Side-chain changes in a nanobody against a Clostridium protein

The target was a molybdenum cofactor synthesis domain-containing protein from Clostridium.

Target sequence: MITAGIITVNDKGYKEEDDYRGRIIKRYLENRGYQILKYKILKSNQVDLENEMKYMSDELKVNLILTTGGIACRPTDIVPEATKNVIMKEVSGIAEGIRYYNLQRSKNVMLSRGVSGIRGETLIVNLPENPKYLISSLDFALETIEYGVEMVINKIKDCVI

Starting nanobody (both chains numbered sequentially): QVQLVESGGGVVQPGRSLRLSCAASGFTISNKLMGWYRQAPGKQRELVASILIFIDLQNYADSVKGRFTISRDNSKNTMYLQMNSLKPEDTAVYYCAKLDWGPSGDIVEYWGQGTQVTVSS

Computed backbone of the complex, before any changes:
Amino acid sequence: MITAGIITVNDKGYKEEDDYRGRIIKRYLENRGYQILKYKILKSNQVDLENEMKYMSDELKVNLILTTGGIACRPTDIVPEATKNVIMKEVSGIAEGIRYYNLQRSKNVMLSRGVSGIRGETLIVNLPENPKYLISSLDFALETIEYGVEMVINKIKDCVI
Amino acid sequence: QVQLVESGGGVVQPGRSLRLSCAASGFTISNKLMGWYRQAPGKQRELVASILIFIDLQNYADSVKGRFTISRDNSKNTMYLQMNSLKPEDTAVYYCAKLDWGPSGDIVEYWGQGTQVTVSS
């Protein structure tokens, strides 16, 4: 069974029931049989975000962390930096693929700075803030993300890439 | 061509119920943000209820909470508004809407034609 954590970065103080972004991610993961071990809404604080990712990876040992929000160019957008500080291996093709896919809908996607990488046995992927692009990113990438998780936890014998 | 067609409006006595339907064509509602708006005489259109259909995330105006329920039937590509315990102040033209995410919140991409709901004795 594959386990996951969800992090929404939102400075407005929304509760989980009003967090469209996190609930979209939760629905997509549940539809694919993931067990959600933790769902956290955080403000734009880099140390808190790094600590949460480490907690989910090191203590809860989730296989996948999906984040939403905080990946553009605003002064408070620090999720890519926090993610880079906690991963040991970049898996840049996931983030690049998501940007390329969404770029077909808006040139402003050039300003997206999301990253993806591995900490221990956890794959971490930054997703867009806007629900439109969050949905398209999940539709496009989640199957490949899952295959990546299976590689990270050493369940793939014969790799096709 | 996107079209939204409302039905189910009418004249009813206070305390009674109506169910509005919104049949969509030109797109599939199953993964969309949809809503009901209303416009009373002399007033601006106001949001009554909205739903992000595929996660069943619903929001309601305070004036209708507990009385109105938004729902859908994806196989018929139709959204509904169940309106219970109707009051005279619910009298308005009700509009179905397809919403999207804008810079400052939800925006309406497409409006339906509207259906009249009148609550009077």

All structures and binding outcomes described here were computed, and none was measured.

1. The first trial changed binder Trp101 to Asn in CDR3. The starting design had no reliably modelled pose, so the tryptophan's contacts were unknown. Predicted affinity decreased, and the start remained the running best. The variant also lacked a reliable pose, leaving no contacts to explain the result.

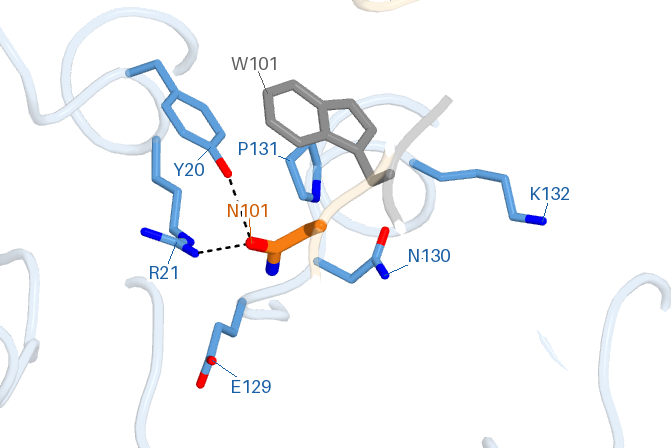
Trp101 to Asn near target Tyr20, Pro131 and Lys132, with the old side chain gray, the new one orange and target residues blue. Each close-up shows one of several predicted models, with close polar atoms joined by dashes; a bond that most other predictions lack is treated as absent in the text.

2. Two CDR2 changes came together, Gln58 to Pro and Asn59 to Phe, again with no known contacts beforehand. Predicted affinity increased, and both entered the running best. A pose emerged in which the Pro58 backbone hydrogen-bonded to target Arg23 and Phe59 lay against target Tyr20. Proline may have stiffened the backbone while phenylalanine supplied aromatic packing, but their contributions were not separated.

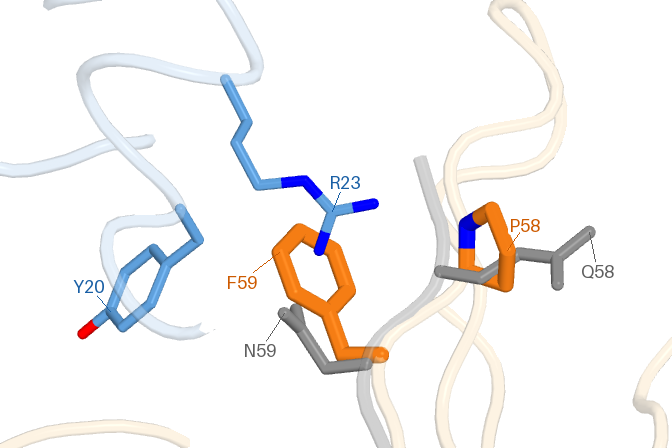
Gln58 to Pro and Asn59 to Phe, with target Tyr20 and Arg23.

3. Leu57 to Trp enlarged a CDR2 side chain that rested on target Arg23 and Ile24. The result was a large decrease in predicted affinity. The binder could no longer be placed with confidence, perhaps because the indole was too bulky to sit against this helix.

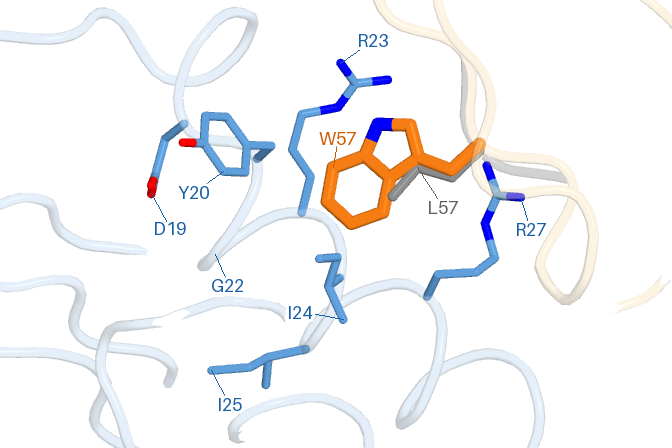
Leu57 to Trp, with target Arg23, Ile24 and Arg27.

4. Phe59 to Tyr added a hydroxyl to the binder ring that touched target Tyr20. Predicted affinity decreased sharply, and the pose became uncertain. A hydroxyl is costly to bury without a hydrogen-bond partner, which may have been the difficulty.

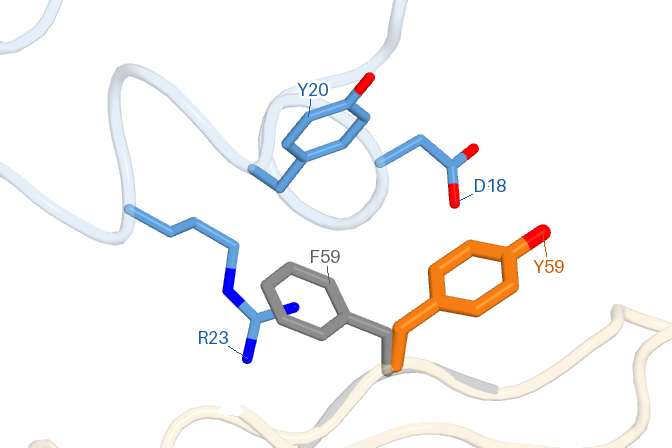
Phe59 to Tyr, with target Asp18, Tyr20 and Arg23.

5. This trial paired Leu52 to Val in CDR2 with Asp100 to Ser in CDR3. The leucine had contacted target Ile24 and Ile135, while the aspartate only grazed target Lys132. Predicted affinity decreased greatly, with no dependable pose. Valine may have been too short to reach both isoleucines, or the lost charge may have mattered.

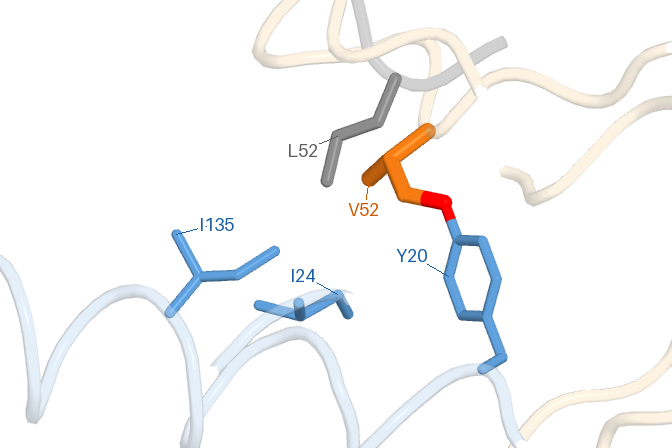
Leu52 to Val, with target Tyr20, Ile24 and Ile135.

6. Ile55 to Val and Asp56 to Pro altered two CDR2 residues whose backbones hydrogen-bonded to target Arg27. Ile55 also lay against target Arg27 and Tyr28. A large decrease in predicted affinity followed, and no clear pose remained. Proline could have distorted the bonded backbone, and valine offered less packing surface.

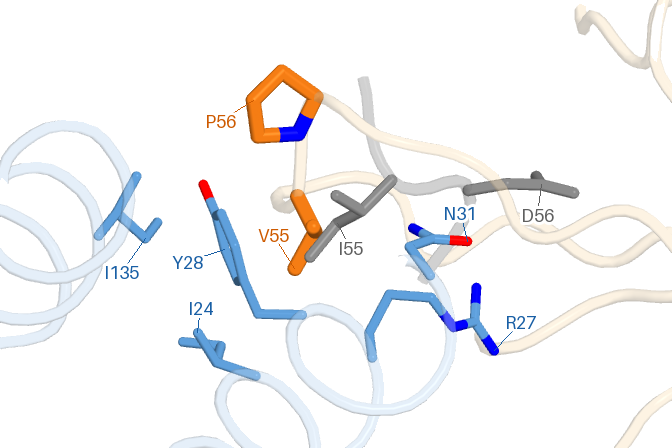
Ile55 to Val and Asp56 to Pro, with target Arg27 and Tyr28.

7. Binder Phe59, the partner of target Tyr20, was changed to Trp. Predicted affinity decreased steeply, and the model found no convincing placement. Together with trial 4, this suggested that the site preferred a compact, wholly nonpolar ring over other aromatics.

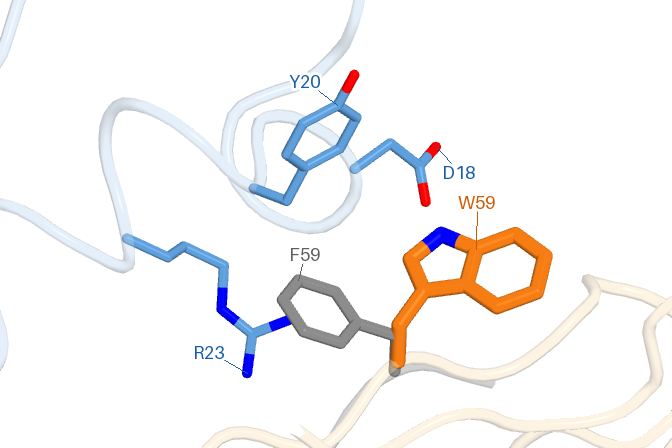
Phe59 to Trp, with target Asp18, Tyr20 and Arg23.

8. Leu52 to His and Leu57 to Gly replaced two binder leucines, the first touching target Ile24 and Ile135, the second target Arg23 and Ile24. Predicted affinity decreased greatly, and the pose was unresolved. A polar ring and a missing side chain probably removed hydrophobic packing, though either change could have dominated.

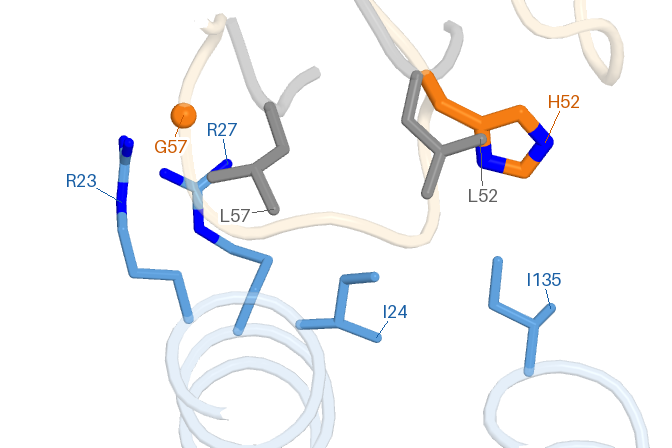
Leu52 to His and Leu57 to Gly, with target Arg23, Ile24 and Ile135.

9. Phe54 to Lys put a positive charge in CDR2, where the ring had leaned on target Tyr28 and Ile135. Predicted affinity increased, and Lys54 joined Pro58 and Phe59 in the running best. The lysine formed a salt bridge with target Asp139. Pairing with that carboxylate was apparently worth more than the aromatic contacts it replaced.

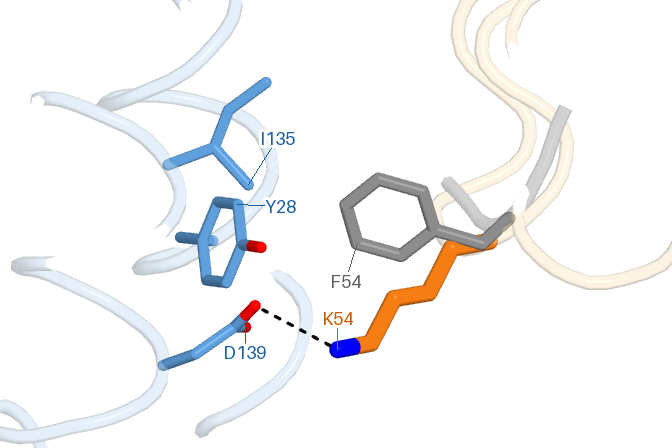
Phe54 to Lys, with target Tyr28, Ile135 and Asp139.

10. Next came Lys54 to Pro and Pro58 to Ala, at the binder positions bonded to target Asp139 and Arg23, respectively. There was a large decrease in predicted affinity, and no trustworthy pose. Proline could not form the salt bridge, and alanine may have loosened the backbone, but neither was tested alone.

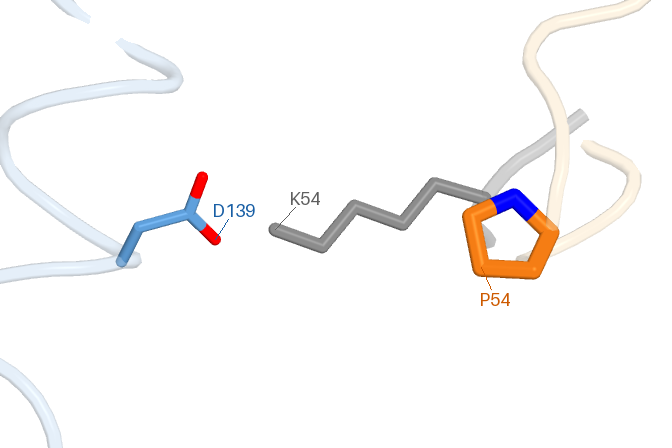
Lys54 to Pro, with target Asp139.

11. Phe59 to Trp was combined with Gly102 to Asn in CDR3. The phenylalanine had packed against target Tyr20, and the glycine had brushed target Asn130. Predicted affinity decreased sharply. Both new residues kept those contacts, which therefore did not explain the loss. Trial 7 made tryptophan a plausible cause without clearing asparagine.

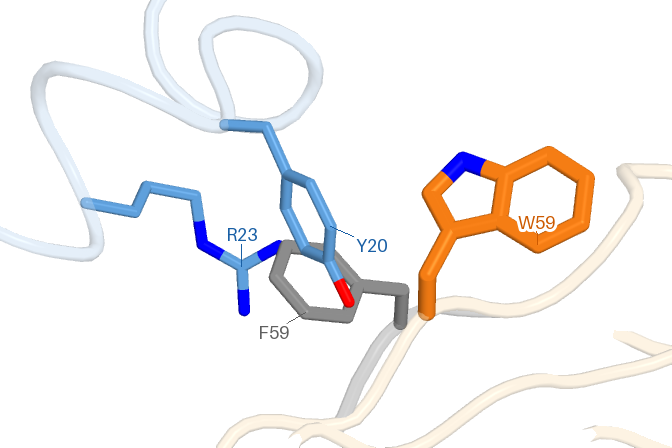
Phe59 to Trp, with target Tyr20 and Arg23.

12. Leu52 to Ile accompanied Trp101 to Phe. In the running best, binder Leu52 touched target Ile135, and binder Trp101 covered target Pro131, Lys132 and Ile135. Predicted affinity was essentially unchanged, and the pair was not kept. Those contacts persisted, with Ile52 adding target Ile24 and Phe101 adding target Tyr20. Similar hydrophobic side chains seemed tolerated, at least together, but extra contacts brought no clear gain.

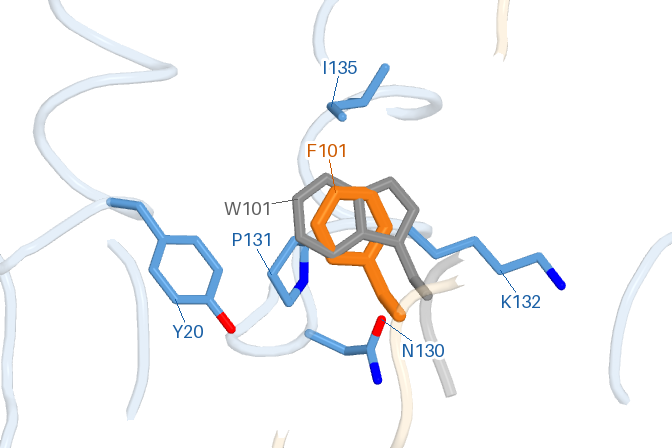
Trp101 to Phe, with target Tyr20, Pro131, Lys132 and Ile135.

13. Leu52 to Gly and Ile55 to Pro changed one binder residue touching target Ile135 and another lying across target Ile24, Arg27 and Tyr28, its backbone bonded to Arg27. Predicted affinity decreased greatly, leaving no credible pose. Lost nonpolar surface and an altered CDR2 shape were both likely contributors.

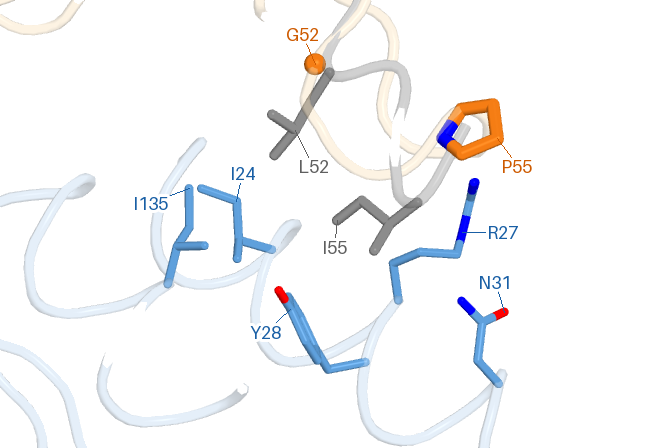
Leu52 to Gly and Ile55 to Pro, with target Ile24, Arg27, Tyr28 and Ile135.

14. Leu52 to Asn came with Leu57 to Trp, at the binder's contacts with target Ile135 and with target Arg23 and Ile24, respectively. A steep decrease in predicted affinity resulted, and the binder had no settled placement. Trp57 alone had done likewise in trial 3, so the effect of the polar asparagine could not be judged.

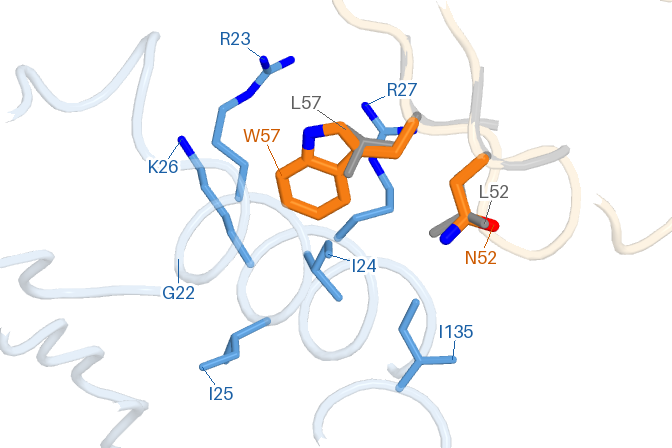
Leu52 to Asn and Leu57 to Trp, with target Arg23, Ile24 and Ile135.

15. Leu57 to Ile moved the branch point of the binder side chain beside target Arg23 and Ile24. Predicted affinity decreased by a wide margin. Isoleucine touched both residues and target Arg27 as well, so the contacts offered no explanation. Branching nearer the backbone may have fitted poorly.

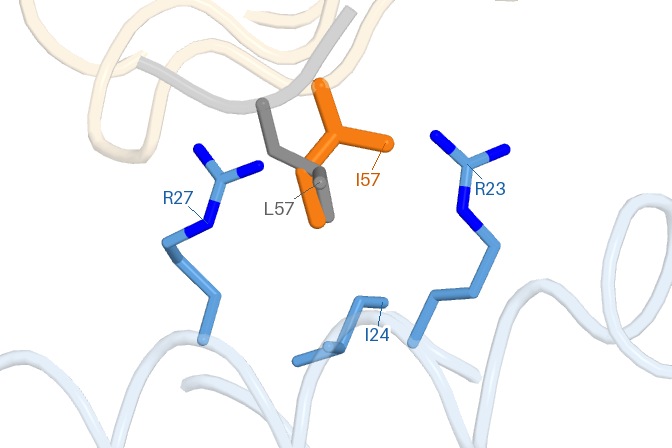
Leu57 to Ile, with target Arg23, Ile24 and Arg27.

16. Ile53 to Val in CDR2 and Asp106 to Ile in CDR3 involved residues with no consistent target contact. Predicted affinity increased, and both changes were carried forward. Neither new residue engaged the target steadily, but binder Leu52 regained target Ile24 and binder Phe59 reached target Arg23. The effect was probably indirect, through loop positioning, and could not be assigned to either change.

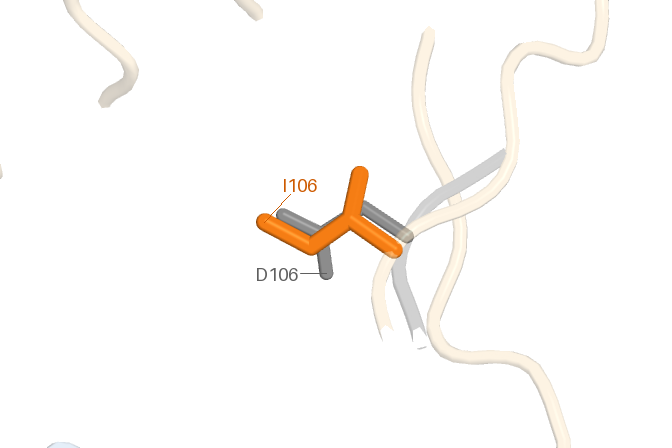
Asp106 to Ile, with no target residue near enough to draw.

17. Ile55 to Pro was tried alone. The binder's isoleucine had rested on target Ile24, Arg27 and Tyr28, with a backbone hydrogen bond to Arg27. Predicted affinity decreased, and the running best stood. Proline still touched Arg27 and Tyr28 but lost Ile24 and the hydrogen bond, which probably accounted for the decline.

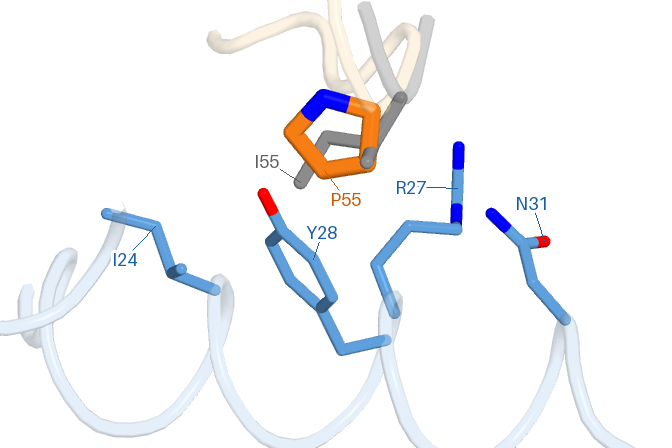
Ile55 to Pro, with target Ile24, Arg27 and Tyr28.

The overall best design came from trial 16 and carried Ile53 to Val, Phe54 to Lys, Gln58 to Pro, Asn59 to Phe and Asp106 to Ile. Its predicted affinity was far above that of the start, and its interface was modelled with moderate confidence.

Final nanobody: QVQLVESGGGVVQPGRSLRLSCAASGFTISNKLMGWYRQAPGKQRELVASILVKIDLPFYADSVKGRFTISRDNSKNTMYLQMNSLKPEDTAVYYCAKLDWGPSGIIVEYWGQGTQVTVSS

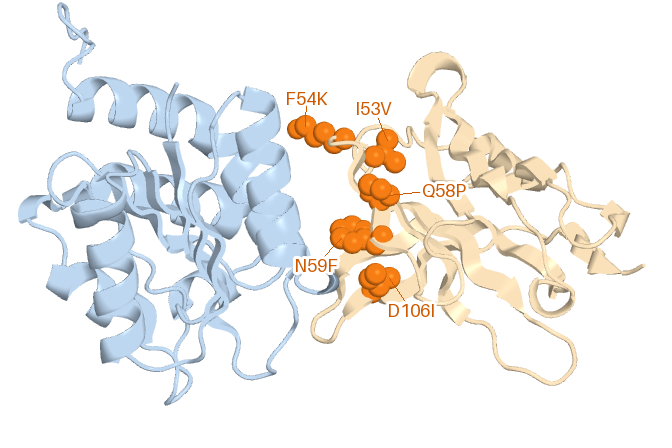
The final complex, with the target pale blue, the binder pale orange and side chains that differ from the start as orange spheres.

Against this largely helical site, the predictions favored an interface carried mainly by CDR2. They preferred aliphatic side chains there: Leu52, or possibly Ile, against target Ile24 and Ile135; Ile55 against target Ile24, Arg27 and Tyr28; and Leu57 against target Arg23, Ile24 and Arg27. They also favored a positive Lys54 opposite target Asp139 and a plain phenyl ring at binder position 59 beside target Tyr20. The binder's backbone bonded to target Arg27 through Ile55 and Asp56, and to target Arg23 through Pro58.

In CDR3, the favored design placed an aromatic residue at 101 over target Tyr20, Pro131, Lys132 and Ile135, with Asp100 salt-bridged to target Lys132 and the Gly102 backbone bonded to target Asn130. Away from the contacts, binder Val53 and Ile106 were favored as a pair. The predictions argued against Trp or Ile at binder position 57, Tyr or Trp at 59, Pro at 55 and Asn at 101. Small or polar residues at 52 and Pro at 54 or 56 also looked unfavorable, although these were only tried alongside other changes.